Biochemist: The target is a beta-lactamase enzyme family protein from Thermosyntropha lipolytica, possibly a single domain of it: MISPSENMQGIMMIGFFIRPVLPRLYTLAVLLEQAGSGRIGLDEDYVLRAEDKYVQGTRVEGSGILKGMKPGKIYSYRELAYLMITASDNVAANIILDRIGFPIVNKNMLKYYFL

The starting antibody Fv, numbered sequentially along each chain, is: VH: EVQLQESGPSLVKPSQTLSLTCSVTGDIIRVLAWSWIRKFPGNKLEYMGYINVSGNTDYHPSLKSRISITRDTSKNQYYLQLNSVTTEDTATYYCASNQPTVWGAGTTVTVSS VL: DIVLTQSPATLSVTPGDSVSLSCRASQSVSIVLHWYQQKSHESPRLLIKYAAMSMSGIPSRFSGSGSGTDFTLSINSVETEDFGMYFCQQDFSFPPTFGGGTKLEIK

Backbone model:
Amino acid sequence: MISPSENMQGIMMIGFFIRPVLPRLYTLAVLLEQAGSGRIGLDEDYVLRAEDKYVQGTRVEGSGILKGMKPGKIYSYRELAYLMITASDNVAANIILDRIGFPIVNKNMLKYYFL
Amino acid sequence: EVQLQESGPSLVKPSQTLSLTCSVTGDIIRVLAWSWIRKFPGNKLEYMGYINVSGNTDYHPSLKSRISITRDTSKNQYYLQLNSVTTEDTATYYCASNQPTVWGAGTTVTVSS
Amino acid sequence: DIVLTQSPATLSVTPGDSVSLSCRASQSVSIVLHWYQQKSHESPRLLIKYAAMSMSGIPSRFSGSGSGTDFTLSINSVETEDFGMYFCQQDFSFPPTFGGGTKLEIK
Repeated sequence: MISPSENMQGIMMIGFFIRPVLPRLYTLAVLLEQAGSGRIGLDEDYVLRAEDKYVQGTRVEGSGILKGMKPGKIYSYRELAYLMITASDNVAANIILDRIGFPIVNKNMLKYYFL
Repeated sequence: EVQLQESGPSLVKPSQTLSLTCSVTGDIIRVLAWSWIRKFPGNKLEYMGYINVSGNTDYHPSLKSRISITRDTSKNQYYLQLNSVTTEDTATYYCASNQPTVWGAGTTVTVSS
Repeated sequence: DIVLTQSPATLSVTPGDSVSLSCRASQSVSIVLHWYQQKSHESPRLLIKYAAMSMSGIPSRFSGSGSGTDFTLSINSVETEDFGMYFCQQDFSFPPTFGGGTKLEIK
């Protein structure tokens, strides 16, 4: 069975070539759908890891606060979603994408996934 | 629900070590880090440091030479040691969890000879 | 350390008034600014995270705004249970630091 992350990443890459799509809005929509179905808890905790700031050794760049935060700090998925949308936090987006089944698996995806 | 309660001496002499205990009850599985914060006379708050579930600590730079935060997970207790205290260490000491963010009731410690 | 300056130091109001509490940071903390309430003889209670994210169970009359260096906690139609101390806290740069507080008291 192909994982949801492979399907979502494929859809987002096609969207970039045909017409730009805001990946954070898709990510939020999937997160909220899974939370509504009970597959994920918005108040579920995540411990920030150093590796969350990289994909294949390439730093997750952009605006946001998590790229400068110390590993070991704790965020709920509700907080991560808030930071992803309001601070354009690409580290938060990376964490959420992994949790909902659409991990960013190579550095080429960083360029087209995060504006 | 998570509850935290501080305990220890209310009076400590200068140059001695202040030792406080934070006892945690309730839904403690979700708590991943524990902090110590103190409130000086005049309502100034100072974050002292934390310990997380992996045993990692980080301390306020001004306290780093004399502070220690440790834990005994079998007792759900978290400890503050502050060495070589002075009257400037007189404060109300709180422990707090990170998630949920809950503070204990606080314990007032006076440092005087 | 990042210094947070709260003003005014004291706000005297009548229940039903609307008030704004200010917190100003010595350097940018982005949106990583939190608000606490502490009533007499009680533990601090987290009201707002990340400048504007209201915590579960907090009355809707509390709201936060701001980013960078200038932040505001607003209380629309103050109730008698709201009197007490209010602190802002930054957690953008270690160590976290707190403002000096604003006392909200009955006029």

Structural biologist: Every structure and effect here comes from a computed prediction of the interface, not from measurement.

Biochemist: The first design is L:Val32→Tyr, in CDR-L1, where the valine packs against the target's Ile65. What happens?

Structural biologist: It is expected to be a much weaker binder, with no reliable placement on the target. Tyrosine may be too bulky for this spot.

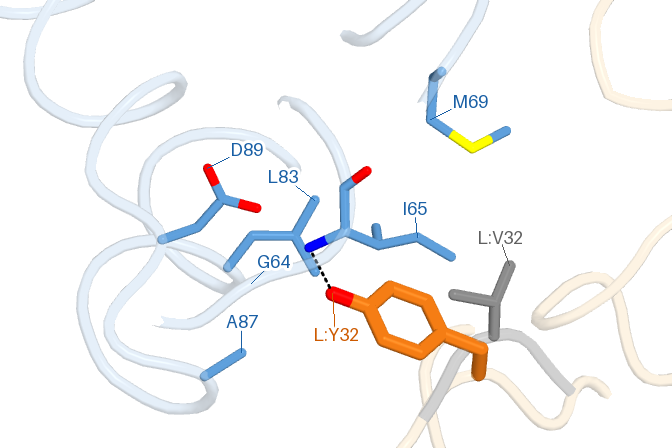
L:Val32→Tyr near the target's Ile65 and Met69, with the old side chain gray, the new one orange and target residues blue. Throughout, dashed lines are the polar contacts of just the one model drawn; the text follows the consensus of the predictions, so the two can differ.

Biochemist: What about H:Arg30→Trp, L:Ile31→Ser and L:Tyr50→Gly together?

Structural biologist: The arginine hydrogen-bonds to the target's Asp43 backbone, the isoleucine grazes its helical residues Tyr82, Leu83, Thr86 and Ala87, and the tyrosine lies against its Glu79, Tyr82 and Leu83. Far weaker binding is expected. No convincing complex emerges, and lost helix packing is one plausible cause.

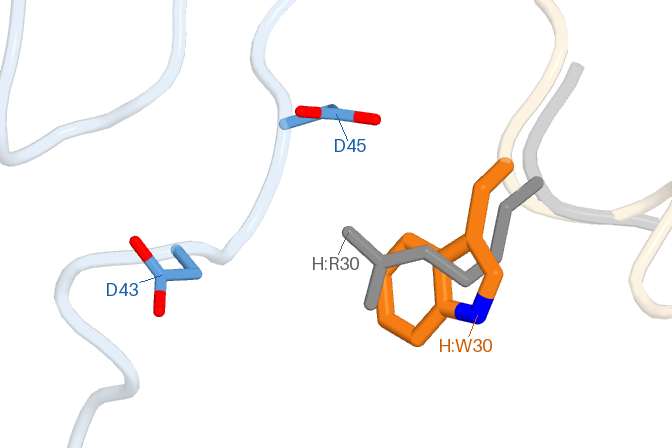
H:Arg30→Trp by the target's Asp43 and Asp45, overlaid on the earlier pose.

Biochemist: L:Lys49, a framework residue, forms a salt bridge with the target's Glu79. How does L:Lys49→Met fare?

Structural biologist: This one is expected to be a stronger binder and becomes the working design. Methionine packs against Glu79, which gains a hydrogen bond from L:Tyr50. H:Ala33 now meets the target's Ile74, though L:Met53 loses the target's Arg78. Packing and a neighboring hydrogen bond apparently outweigh the charge pair.

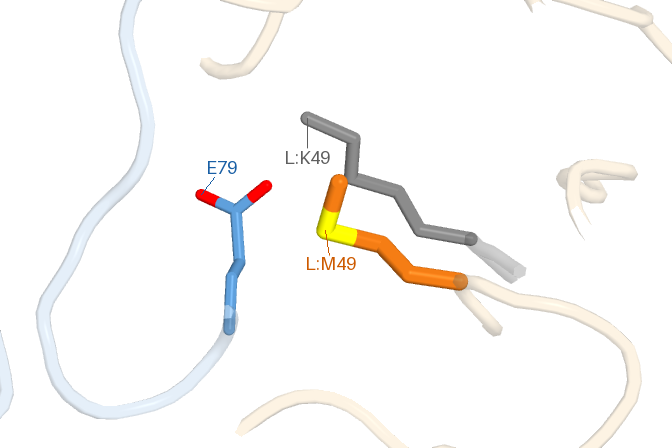
L:Lys49→Met beside the target's Glu79.

Biochemist: On that background, what of H:Leu32→Ile, H:Asn52→Leu and L:Phe92→Tyr?

Structural biologist: The leucine rests on the target's strand residues Asp45, Val47 and Ile74, the asparagine hydrogen-bonds to its Gly72 backbone, and the phenylalanine brushes its Ile65 and Met69. The trio is expected to bind much more weakly, and its position is uncertain. Leucine cannot supply asparagine's side-chain hydrogen bond, but the blame may be shared.

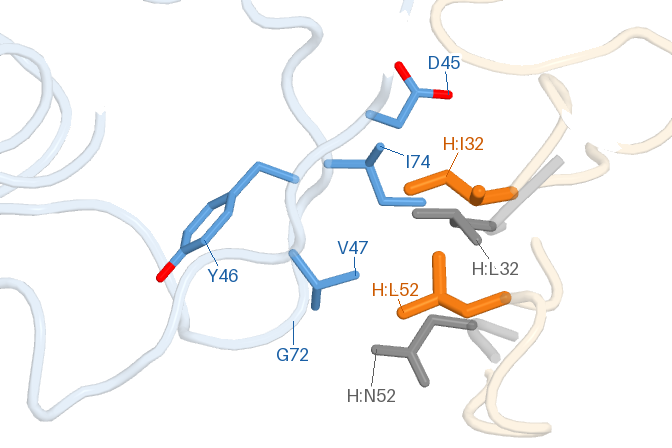
H:Leu32→Ile and H:Asn52→Leu near the target's Asp45, Val47, Gly72 and Ile74.

Biochemist: And L:Tyr50→Thr alone, in CDR-L2? That tyrosine hydrogen-bonds to the target's Glu79 and covers its Tyr82 and Leu83.

Structural biologist: Expect a much weaker binder, with no dependable docking. Threonine keeps a hydroxyl but probably lacks the reach and broad ring needed to span the helix.

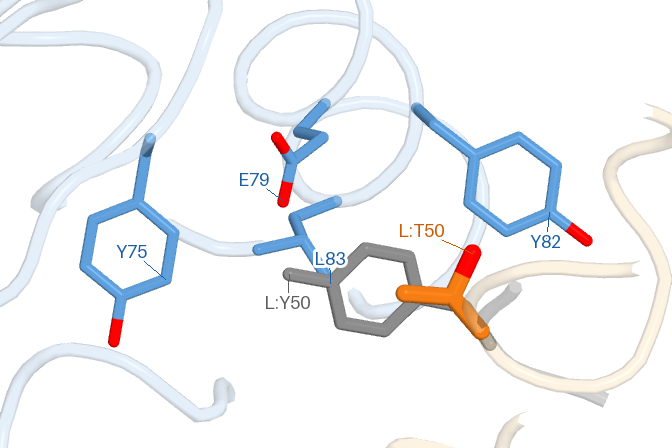
L:Tyr50→Thr by the target's Glu79, Tyr82 and Leu83, overlaid on the earlier pose.

Biochemist: H:Val31, in CDR-H1, has no lasting contact with the target. What does H:Val31→Pro do?

Structural biologist: Predicted binding falls sharply. Proline makes no lasting contact either, so contacts don't explain it; its rigid backbone may distort the loop.

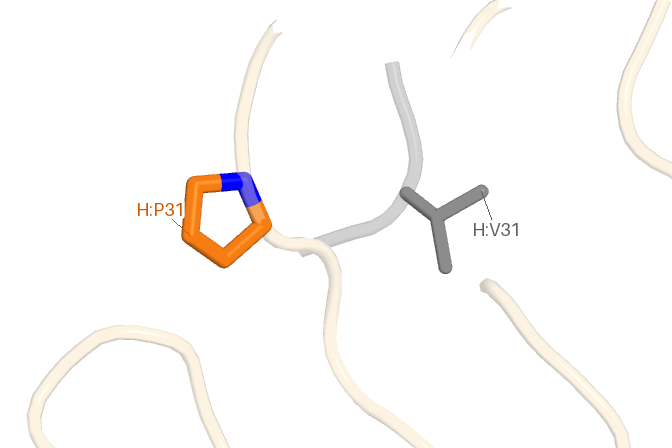
H:Val31→Pro, with the old binder overlaid on the new pose and no target residue close enough to show.

Biochemist: Next come H:Ala33→Ser, H:Pro100→Leu and L:Ser30→Gln.

Structural biologist: The alanine sits against the target's Ile74, the proline has no steady partner, and the serine skims the target's Ile65. A stronger binder is expected, so all three enter the working design. L:Gln30 packs on Ile65, H:Ser33 only grazes Ile74, H:Leu100 finds no partner, and H:Arg30 regains its hydrogen bond to the target's Asp43 backbone. Glutamine's reach may help, but no change can be credited alone.

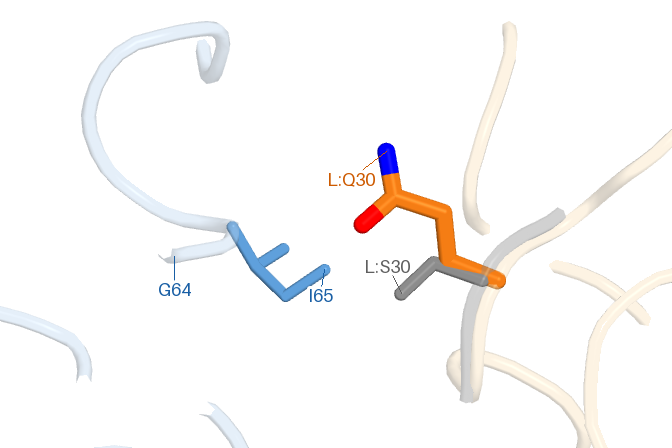
L:Ser30→Gln beside the target's Gly64 and Ile65.

Biochemist: How about H:Leu32→Phe, H:Gln99→Gly and L:Asp91→Glu?

Structural biologist: The leucine contacts the target's Asp45 and Ile74, the glutamine hydrogen-bonds to that Ile74's backbone, and the aspartate forms a salt bridge with its Lys73. The design is expected to be a far weaker binder and cannot be placed with confidence. Crowding, a lost hydrogen bond or an overlong acid could each contribute.

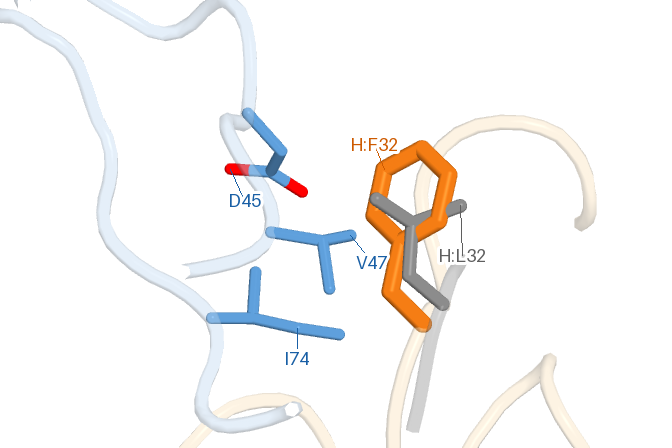
H:Leu32→Phe near the target's Asp45, Val47 and Ile74.

Biochemist: Take L:Gln30→Leu, L:Val32→Trp and L:Asp91→Trp. The first two positions touch the target's Ile65, and the third pairs with its Lys73.

Structural biologist: Much weaker binding is predicted, without a trustworthy arrangement. The acid is gone, and tryptophan may crowd the surface near Ile65, as tyrosine seems to.

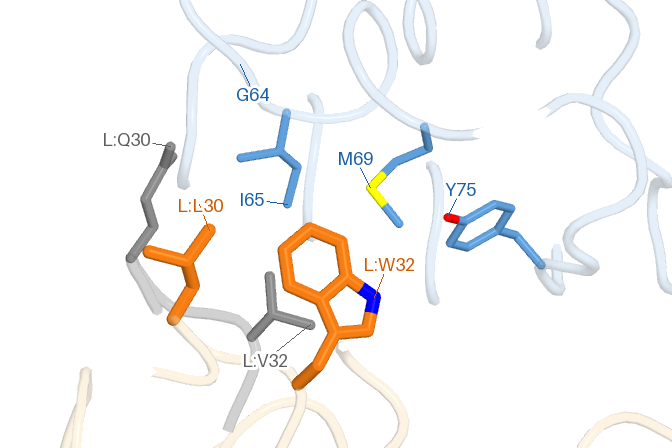
L:Val32→Trp and L:Gln30→Leu near the target's Gly64, Ile65 and Met69.

Biochemist: What about L:Phe92→Asp, in CDR-L3, where the ring only brushes the target's Met69?

Structural biologist: It is expected to bind about as well, and the working design keeps phenylalanine. Aspartate's contact with Met69 is just as faint, suggesting the ring contributes little.

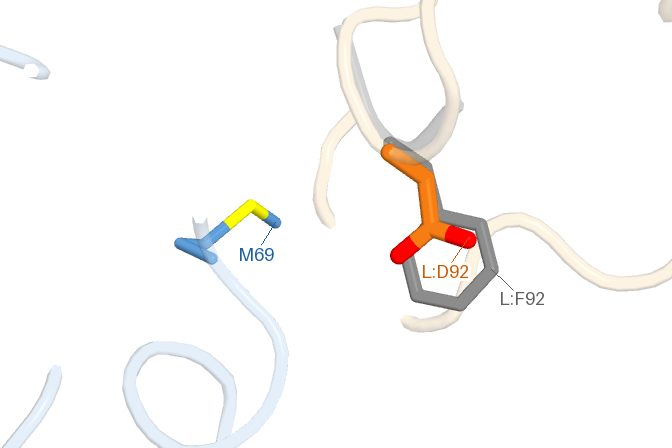
L:Phe92→Asp beside the target's Met69.

Biochemist: And H:Leu32→Val with H:Asp58→Lys and L:Met53→Ile?

Structural biologist: The leucine lies on the target's Asp45 and Ile74, the aspartate forms a salt bridge with its Lys70, and the methionine contacts its Glu79 and Tyr82. That is expected to make a much weaker binder, with no settled orientation. Facing Lys70 with another positive charge is a likely cost, though packing may suffer too.

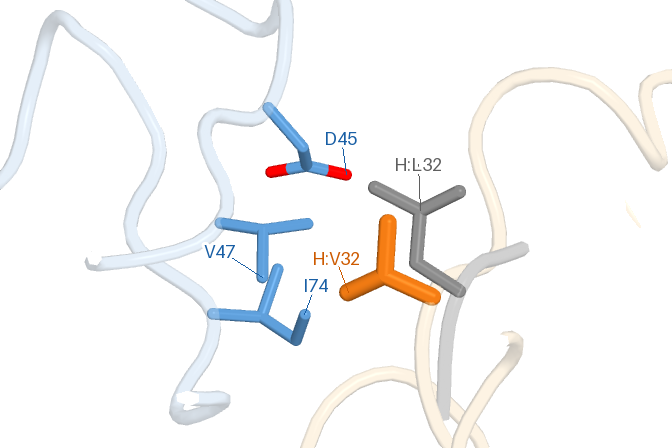
H:Leu32→Val by the target's Asp45, Val47 and Ile74, overlaid on the earlier pose.

Biochemist: Now H:Tyr50→Ile, H:Asp58→Thr and L:Asp91→Phe. The tyrosine grazes the target's Lys70, and the aspartates pair with its Lys70 and Lys73, respectively.

Structural biologist: Expected binding drops steeply, and the complex is unresolved. Neither lysine keeps its acidic partner, which probably matters.

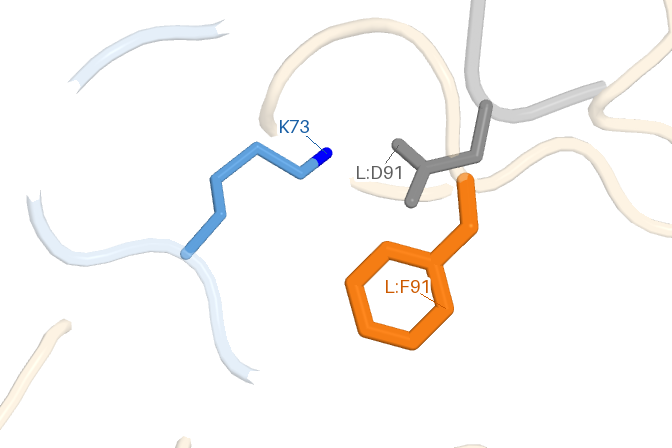
L:Asp91→Phe beside the target's Lys73.

Biochemist: What does L:Asp91→Gly do by itself, at that salt bridge with the target's Lys73?

Structural biologist: It too is expected to be a far weaker binder, with no reliable fit. Glycine adds no bulk, which points to the missing charge pair, although loop flexibility could contribute. Glutamate appears only with other changes, so whether it could substitute remains open.

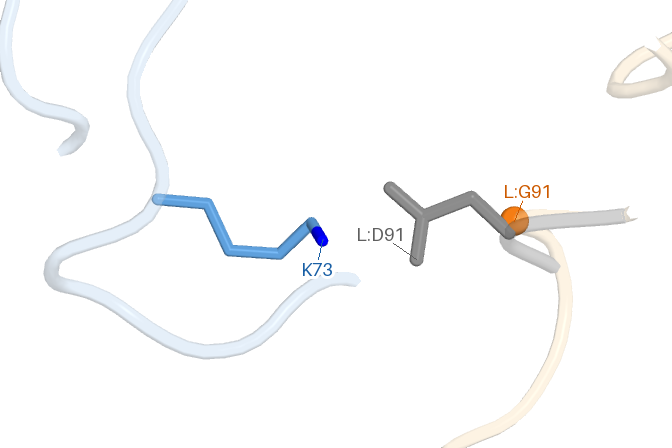
L:Asp91→Gly by the target's Lys73, overlaid on the earlier pose.

Biochemist: How do H:Thr101→Ser, L:Gln30→Gly and L:Phe92→Leu fare?

Structural biologist: The threonine has no steady contact, the glutamine rests on the target's Ile65, and the phenylalanine skims its Met69. The result is expected to be a weaker binder. H:Ser101 and L:Gly30 have no lasting partners, and H:Arg30 loses its bond to the target's Asp43. L:Leu92 reaches the target's Ile65 and H:Gln99 its Glu79, but these gains seem not to compensate.

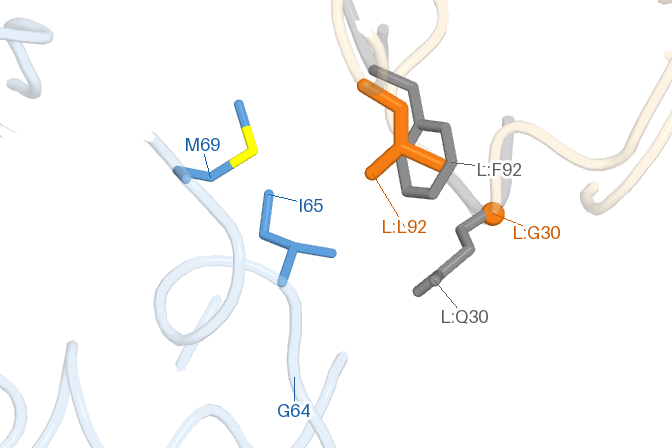
L:Phe92→Leu and L:Gln30→Gly near the target's Gly64, Ile65 and Met69.

Biochemist: What about H:Ser33→Leu, in CDR-H1, where serine just reaches the target's Ile74?

Structural biologist: We expect a stronger binder, and it becomes the working design. Leucine packs against Ile74, while H:Gln99 gains a hydrogen bond to the target's Asp45 and packing on its Glu79. The larger nonpolar side chain probably covers the isoleucine better.

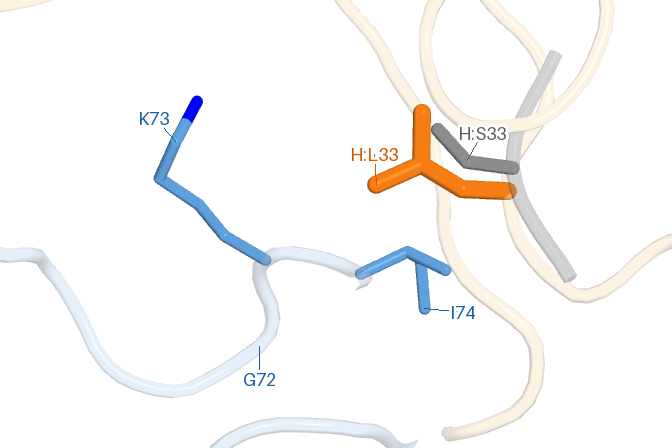
H:Ser33→Leu near the target's Gly72, Lys73 and Ile74.

Biochemist: With that leucine in place, what does H:Val31→Pro do? The valine still has no steady partner.

Structural biologist: Again, a much weaker binder is expected. Proline makes no steady contact, while H:Leu32 loses the target's Asp45 and H:Asn52 its bond to the target's Gly72 backbone. That fits a distorted loop disturbing its neighbors.

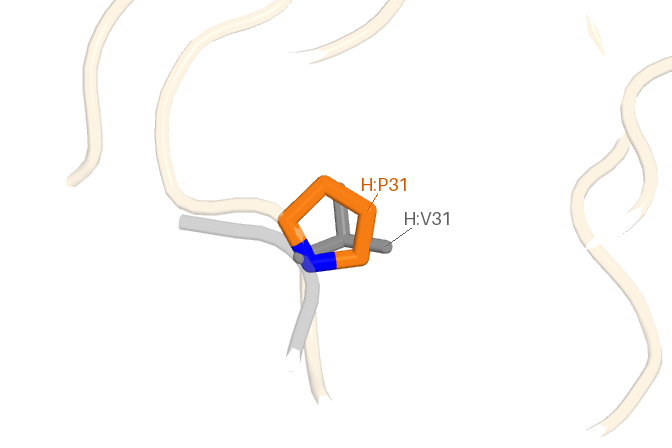
H:Val31→Pro, with no target residue close enough to show.

Biochemist: Which design is best overall?

Structural biologist: The one carrying L:Lys49→Met, L:Ser30→Gln, H:Pro100→Leu and H:Ala33→Leu, reached by way of serine. It is expected to be a much stronger binder than the start, though its predicted interface is only moderately confident: VH: EVQLQESGPSLVKPSQTLSLTCSVTGDIIRVLLWSWIRKFPGNKLEYMGYINVSGNTDYHPSLKSRISITRDTSKNQYYLQLNSVTTEDTATYYCASNQLTVWGAGTTVTVSS VL: DIVLTQSPATLSVTPGDSVSLSCRASQSVQIVLHWYQQKSHESPRLLIMYAAMSMSGIPSRFSGSGSGTDFTLSINSVETEDFGMYFCQQDFSFPPTFGGGTKLEIK

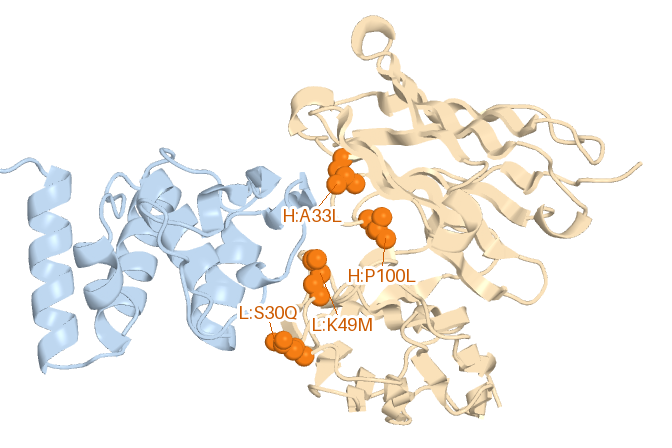
The final complex, with the target pale blue, the binder pale orange and side chains that differ from the start as orange spheres.

Biochemist: So what does this target want?

Structural biologist: The predictions favor nonpolar cover for its Ile74, from H:Leu32 and H:Leu33. Along its helix around Glu79, Tyr82 and Leu83, they favor the L:Tyr50 ring and uncharged L:Met49, with L:Met53 alongside. Its Lys73 suits an acid at L:Asp91, and its Lys70 probably one at H:Asp58. Its Ile65 suits compact L:Val32, with L:Gln30 nearby. H:Asn52, H:Asn98 and H:Gln99 supply hydrogen bonds to the target's Gly72 backbone, Asp45 and Glu79, though none is tested alone.

The predictions argue against large aromatics replacing L:Val32, shrinking L:Tyr50, removing those acids, and proline in place of H:Val31, even though that residue has no steady contact with the target.